Side-chain changes in a nanobody modelled against a beta-glucanase

Target, a beta-glucanase from the PVC group of bacteria: MKNLFLLTLLCSCFACPASHGDEINTEKKLDFGDYTSETITGKAWESYNAKKYDDAITFAKTCIKMFEKEAIEMQKSLKEPVDSSDRDAVSSKWALNDVGTCYFVLGQALEAQDKGPEAMKAYKKLVKTVPFAQCWDPQGWFWKPVDAAKKQIKKLEFEALDSDDVKKSQ

Starting nanobody: EVQLVESGGGVVQPGGSLRLSCVASRINYKLDLVAWYRQTPGNQRDWLATITSLDTKFYADSVKGRFTVSRDNAKNTVYLQMNSLRPEDTALYYCRDRRFNYWGQGTLVTVSS

Computed backbone of the complex, before any changes:
Amino acid sequence: MKNLFLLTLLCSCFACPASHGDEINTEKKLDFGDYTSETITGKAWESYNAKKYDDAITFAKTCIKMFEKEAIEMQKSLKEPVDSSDRDAVSSKWALNDVGTCYFVLGQALEAQDKGPEAMKAYKKLVKTVPFAQCWDPQGWFWKPVDAAKKQIKKLEFEALDSDDVKKSQ
Amino acid sequence: EVQLVESGGGVVQPGGSLRLSCVASRINYKLDLVAWYRQTPGNQRDWLATITSLDTKFYADSVKGRFTVSRDNAKNTVYLQMNSLRPEDTALYYCRDRRFNYWGQGTLVTVSS
């Protein structure tokens, strides 16, 4: 399925236990690195791929909180997605891309926690707010979180409908 | 091609102050998300401070209260004000906009008695 499988492969060189997370946890501090959107987005993916979904949610929400206003300004400056063949032009829309990516990671992590309504809200926010975001796949192309989010919205809607059909009485 | 250029380094006594500047090499490129780093020989670059285009600021614990990052959008310039300098602040200082994957030459700060 889609480019997400390939992103997962890149993040898998160490699934090793971090001595800080599980052995001594009297105070959990997340490391936001240099507080750039790129670093925080990378940590969101890393946490998601490590199945640390609470951490992934925190990193994604922080990126959105810090950079969404700038992402919206970049979105409004565009009539259409930047031509994905011009890597530098796409990368110049850093807030747009990273906020869009973080909305998607947020939805993915919430789905993994069986929080379908919250996940759908995150995906819908992505689609409404930052539809021109693009994410780099390390195998050498950009993908659009908006397209992936629309698929996840439809999946979650079908799952809710199936649940309603099973619960319905005559 | 856009480069960031650091300046304002020099030699200062402990307790002294310096202000570093970060500018883009091309006049029509606006600085966005800028971070300051420093490096001593044989060590990794250490992050110091970040400023967003909306003037939100973040600092490493090692420099909180002593360093202040700021921006002047009319001059398209980001500054690092360094106060209460210590010998361990001696390093080569760099700024970086996240869009650029290379480091410039930096500006040298030497804190010595």

The target site comprised Glu38, Met66, Phe67, Lys69, Glu70, Glu73, Ser92 and Trp94 in helices, and the loop from Gly33 to Thr36. Nanobody framework residues Tyr37 and Trp47 initially met that loop at Asp34. Numbering is sequential along each chain, without antibody conventions. However plausible, the structures and binding effects were all computed, not measured. Every change was made in the nanobody, on the running best, which began as the starting design.

Step 1 combined S53E, L54Y and F58L in CDR2. Ser53 had hydrogen-bonded to target Glu70, Leu54 had touched Lys69, and Phe58 had rested on Tyr35 and Met66. For this variant, the predicted interface was far worse. No reliable binding arrangement emerged; a new carboxylate beside Glu70 and the lost aromatic ring were both possible causes.

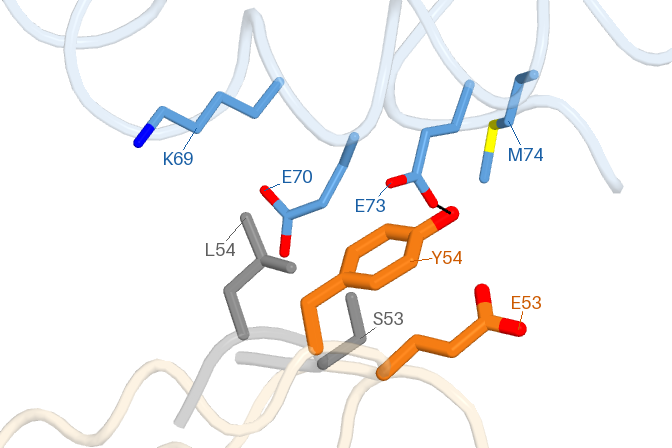
L54Y and S53E near target Lys69, Glu70, Glu73 and Met74, with old side chains gray, new ones orange and target residues blue. Here and below, any dashes link polar atoms that lie close in one sampled model; only those that persist from model to model count as bonds in the text.

Step 2 paired L33V in CDR1 with F58S. Leu33 had packed against target Thr36, Phe67 and Trp94, and Phe58 against Tyr35 and Met66. The complex was predicted to hold far less tightly than the running best. Its geometry was uncertain, perhaps because both smaller side chains left hydrophobic surface uncovered.

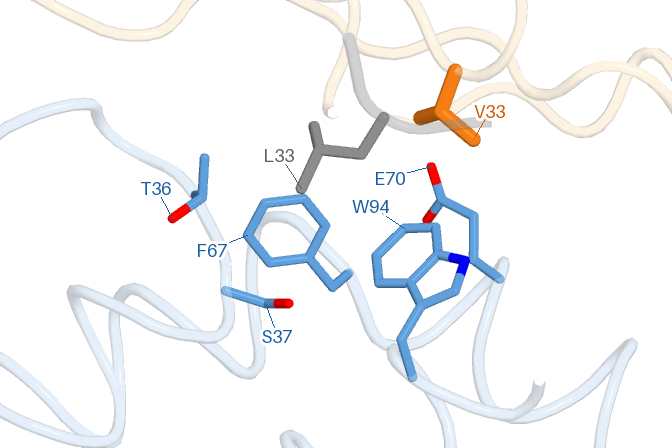
L33V near target Thr36, Phe67, Glu70 and Trp94.

Step 3 introduced L33Q, L54S and R98L. Besides the leucine contacts described above, this involved CDR3, where Arg98 had formed a salt bridge with target Glu38 and lain against Trp94. The combination seemed highly unfavorable to modelled binding. The nanobody could not be placed with confidence, and lost packing could not be distinguished from lost charge as the cause.

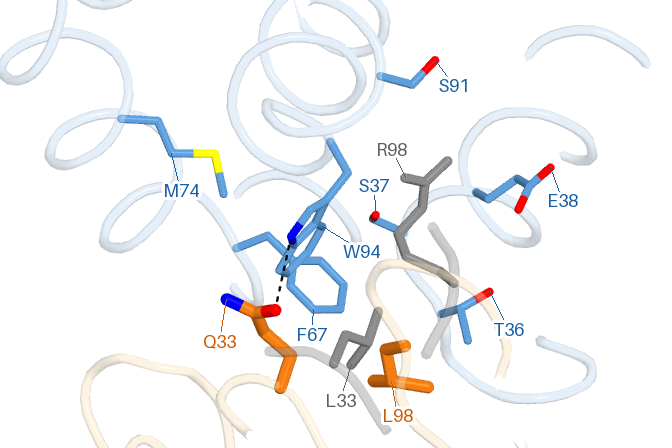
R98L and L33Q near target Thr36, Glu38, Phe67 and Trp94.

Step 4 brought together L33Q, S53K and F58L, replacing residues that had met target Phe67 and Trp94, Glu70, and Tyr35 and Met66, respectively. The computed bond with the target was much weaker than in the running best. No dependable complex resulted. Lysine might suit the nearby glutamates, but the other changes could have masked any benefit.

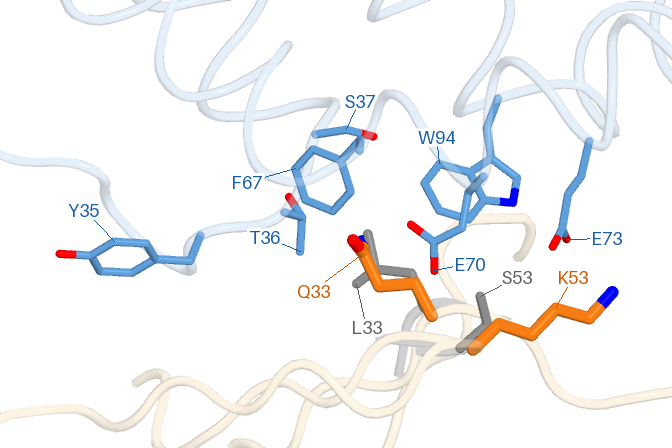
L33Q and S53K near target Phe67, Glu70, Glu73 and Trp94.

Step 5 comprised T50I, L54P and R98K. Thr50 had hydrogen-bonded to the backbone of target Asp34, while Leu54 had touched Lys69 and Arg98 had paired with Glu38. Predicted affinity came out far behind the running best. The arrangement was unresolved, but isoleucine lacks threonine's hydroxyl, and proline may have distorted CDR2.

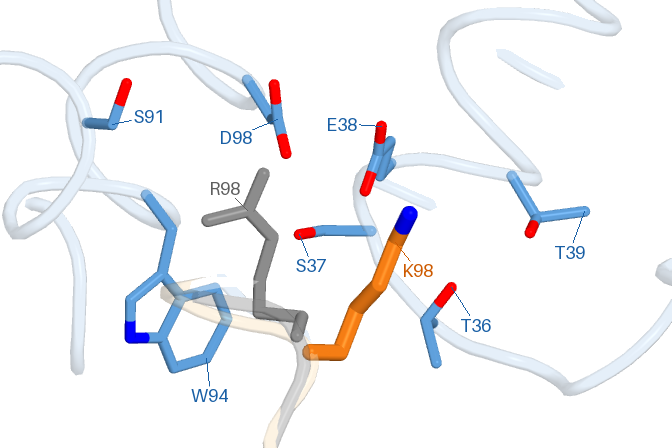
R98K, overlaid on the earlier design's pose, near target Glu38, Trp94 and Asp98.

Step 6 tested D32N, L33Q and S53Q. Asp32 had packed on and hydrogen-bonded to target Trp94, close to the like-charged Glu70; Leu33 had covered Phe67 and Trp94, and Ser53 had bonded to Glu70. The modelled interface bound far worse, with no trustworthy placement. Any relief of charge repulsion was apparently insufficient. All the L33Q variants had fared poorly, although the change was never isolated, and the starting design remained the running best.

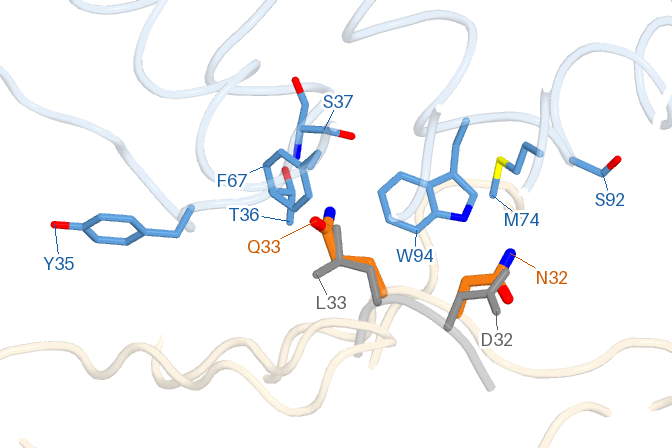
L33Q and D32N near target Thr36, Phe67, Ser92 and Trp94.

Step 7 combined V34L, F58Y and R98T. Nanobody Val34 had made no lasting contact, Phe58 had lain on target Tyr35 and Met66, and Arg98 had engaged Glu38 and Trp94. The complex was predicted to bind more tightly, and all three changes were carried forward. Leu34 stayed off the target, Tyr58 preserved the ring's packing, and Thr98 settled against target Thr36. Nanobody Arg96 took over the salt bridge to Glu38. The shorter residue at 98 may have made room for it, though no single change could be credited.

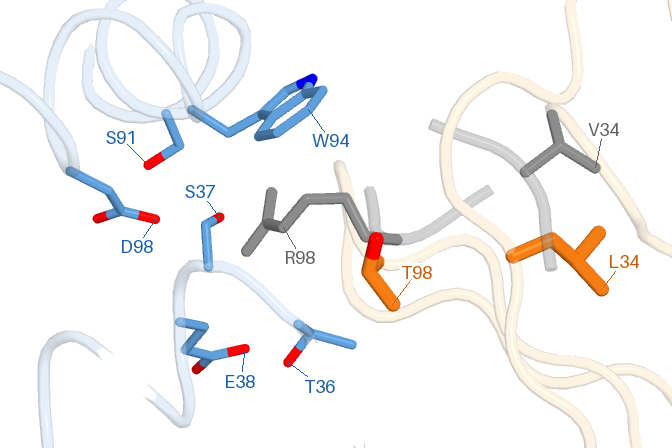
R98T and V34L near target Thr36, Glu38, Trp94 and Asp98.

Step 8 introduced T52R, S53R and T56I in CDR2. Neither threonine had steadily touched the target, whereas Ser53 had packed on and hydrogen-bonded to Glu70. The set appeared favorable to computed binding and entered the running best. Arg52 lay along target Met66 and hydrogen-bonded to its backbone. Arg53 packed on Glu70 and formed a salt bridge with Glu73, despite the positive Lys69 nearby. Ile56 made no persistent contact. The arginines probably supplied the reach and charge that this largely acidic helix face could use.

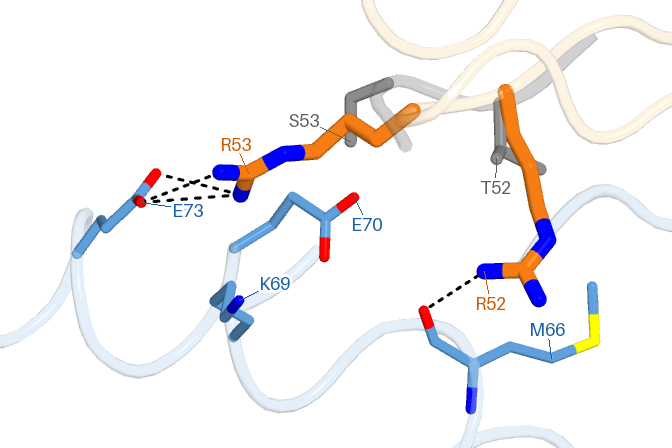
S53R and T52R near target Met66, Lys69, Glu70 and Glu73.

Step 9 made the single change L33H, where leucine had packed on target Thr36, Phe67 and Trp94. The predicted bond was far weaker than in the running best, and leucine was kept. The nanobody shifted, and His33 retained only Trp94, although nanobody Arg52 gained contact with Phe67. In this setting, the polar ring seemed to fill the hydrophobic patch less well.

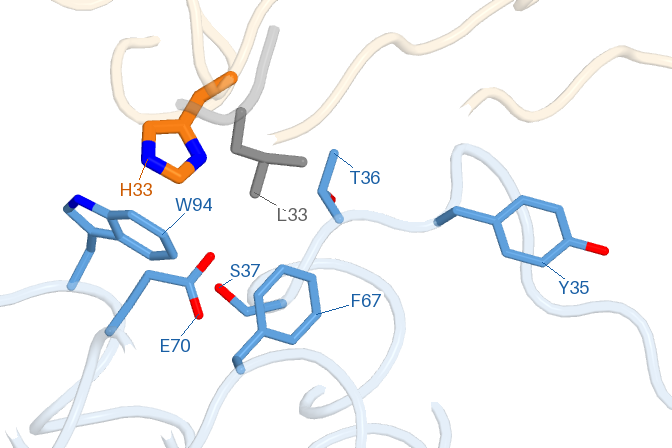
L33H near target Thr36, Phe67, Glu70 and Trp94.

Step 10 made the change L54G; by then, Leu54 no longer touched the target consistently. Modelled affinity came out ahead, and the change was retained. Gly54 made no contact either, but nanobody Arg52 now reached target Phe67. Glycine permits backbone angles that other residues resist, so it may have helped CDR2 seat its arginines.

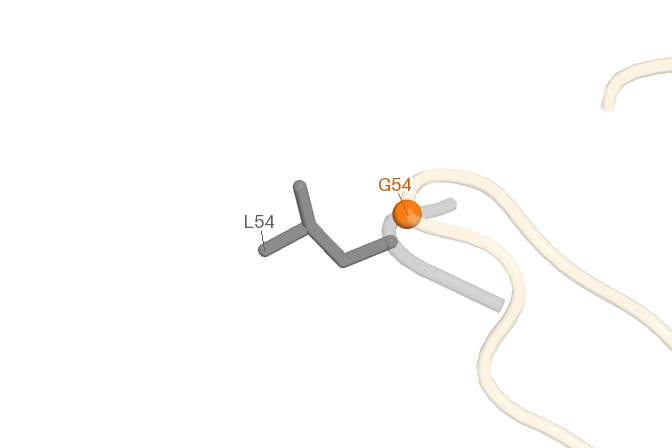
L54G, with no target residue close enough to be drawn.

Step 11 paired K30Q in CDR1 with K57I in CDR2. Neither lysine had been in steady contact with the target. The interface was predicted to bind worse, and both changes were dropped. The replacements also stayed clear, while nanobody Trp47 picked up target Gly33. These contacts did not explain the decline; reduced positive charge facing an acidic site was one possibility.

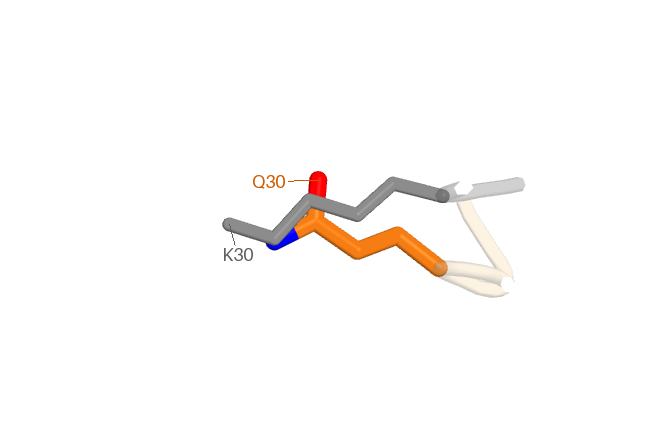
K30Q, with no target residue close enough to be drawn.

Step 12 combined R53T, Y58F and F100T. Arg53 had by now formed salt bridges with target Glu70 and Glu73, Tyr58 had covered Tyr35 and Met66, and Phe100 in CDR3 had lacked a steady partner. The modelled complex held far less tightly, so the running best stood. Thr53 hydrogen-bonded to and packed on Glu70 but missed Glu73, and nanobody Arg52 left its packing on Met66 to pair with Glu70. Phe58 kept the ring contacts and Thr100 made none, leaving the loss of Arg53 as the likeliest, though unproven, cause.

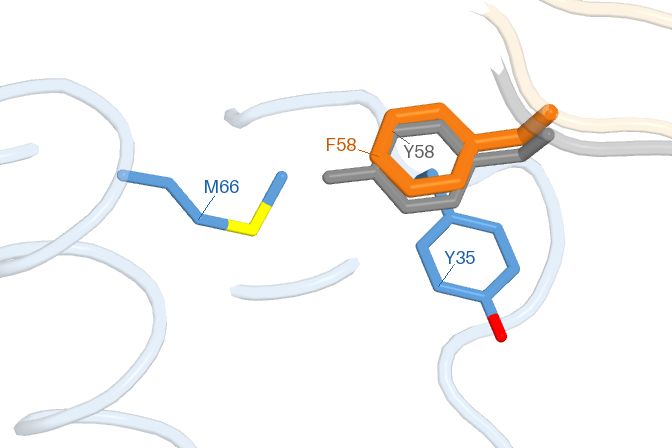
Y58F near target Tyr35 and Met66.

Step 13 tested Y58A and R96W. Tyr58 had packed on target Tyr35 and Met66, and Arg96 had paired with Glu38. In the running best, these changes appeared very unfavorable to predicted binding and were not kept. No convincing complex was found. Either stripping away the ring or replacing the charge with a bulky indole could have been responsible.

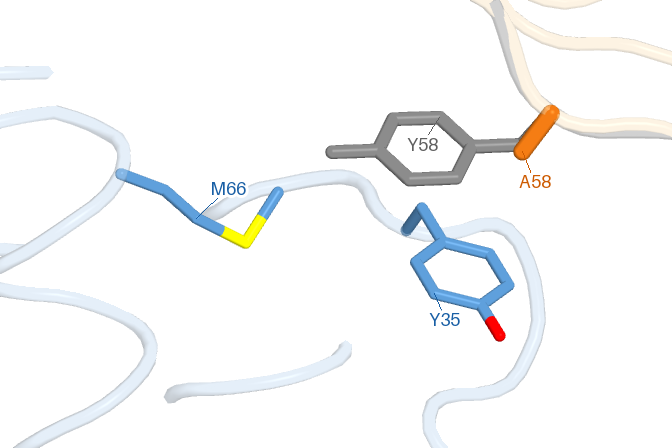
Y58A, overlaid on the earlier design's pose, near target Tyr35 and Met66.

Step 14 paired L33H with Y102K in CDR3. Leu33 had contacted target Thr36, Phe67 and Trp94, while Tyr102 had made no regular contact. The computed bond was stronger than in the running best, and both changes were carried forward. The nanobody shifted, with His33 packing on Phe67 and Trp94 and hydrogen-bonding to Glu70. Nanobody Arg96 added a salt bridge to target Asp34, and Lys102 had no steady partner. This variant differed from that of step 9 only by Gly54 and Lys102, suggesting that one or both enabled an arrangement that suited histidine.

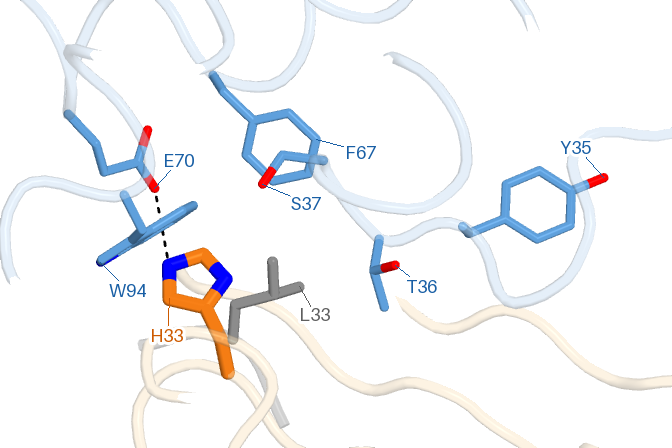
L33H near target Thr36, Phe67, Glu70 and Trp94.

Step 15 comprised H33A, T98R and F100I. His33 had engaged target Phe67, Trp94 and Glu70, Thr98 had touched Thr36, and Phe100 had come to rest on Ser92. Predicted affinity fell far behind, and the running best was unchanged. The nanobody moved, and neither Ala33 nor Ile100 held a contact. Arg98 packed on target Glu38 and Trp94 and formed salt bridges with Glu38 and Asp98, but nanobody Arg52 lost Phe67 and Arg96 lost Asp34. The new charge pairs apparently could not offset the wider losses.

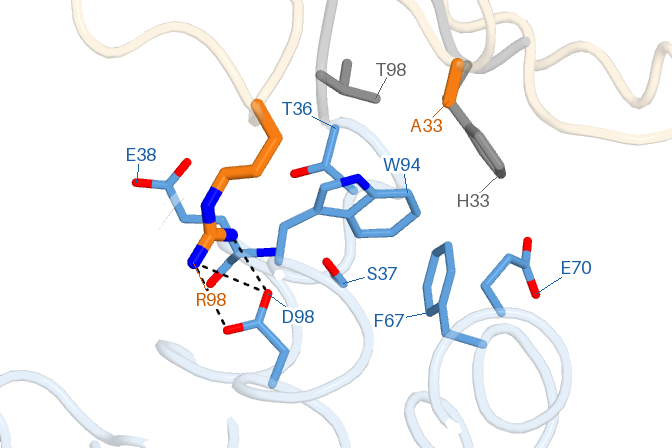
T98R and H33A near target Glu38, Phe67, Glu70, Trp94 and Asp98.

Step 16 introduced R53Y, R99L and F100Y. Arg53 had bridged to target Glu70 and Glu73, Arg99 had lain against Trp94, and Phe100 had touched Ser92. The variant's modelled interface was far worse, and it was discarded. No reliable placement was obtained, plausibly because two arginines had been removed from an acidic site.

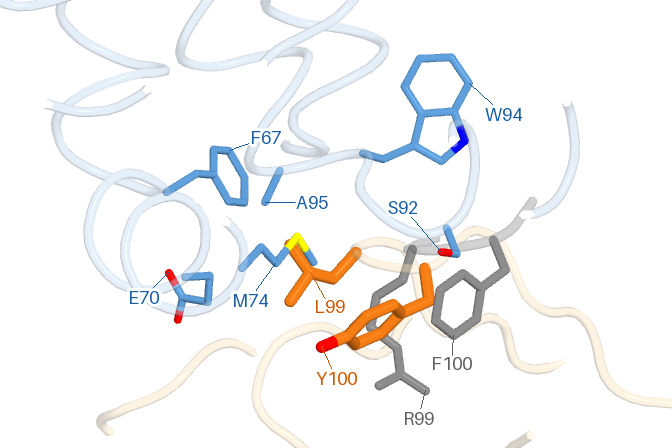
R99L and F100Y near target Phe67, Glu70, Ser92 and Trp94.

The best design overall was that of step 14, carrying L33H, V34L, T52R, S53R, L54G, T56I, F58Y, R98T and Y102K. It was predicted to bind far better than the starting nanobody, with a confidently modelled interface.

Final nanobody: EVQLVESGGGVVQPGGSLRLSCVASRINYKLDHLAWYRQTPGNQRDWLATIRRGDIKYYADSVKGRFTVSRDNAKNTVYLQMNSLRPEDTALYYCRDTRFNKWGQGTLVTVSS

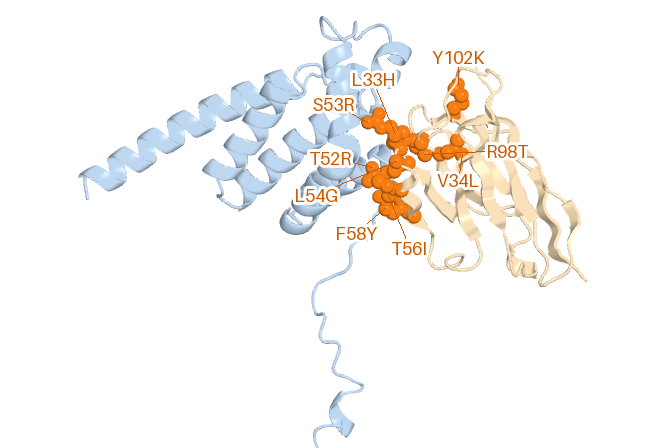
The whole final complex, with the target pale blue, the nanobody pale orange and side chains differing from the start as orange spheres.

Overall, the predictions favored long, positive side chains around the target's acidic residues: nanobody Arg53 facing Glu70 and Glu73, and Arg96 facing Asp34 and Glu38, with a short threonine at 98. They also favored covering hydrophobic surface, with an aromatic ring at 58 on target Tyr35 and Met66, Arg52 along Met66 and Phe67, Arg99 on Trp94, and Phe100 near Ser92. Position 33 suited a side chain spanning target Phe67 and Trp94, either leucine or, alongside Gly54 and Lys102, histidine. Glycine was preferred to leucine at 54, and nanobody Tyr37, Trp47 and Thr50 continued to hold target Asp34. The predictions argued against shrinking residue 33, removing the ring at 58 or giving up positive charge near the site, although these cautions rested on changes made in combination.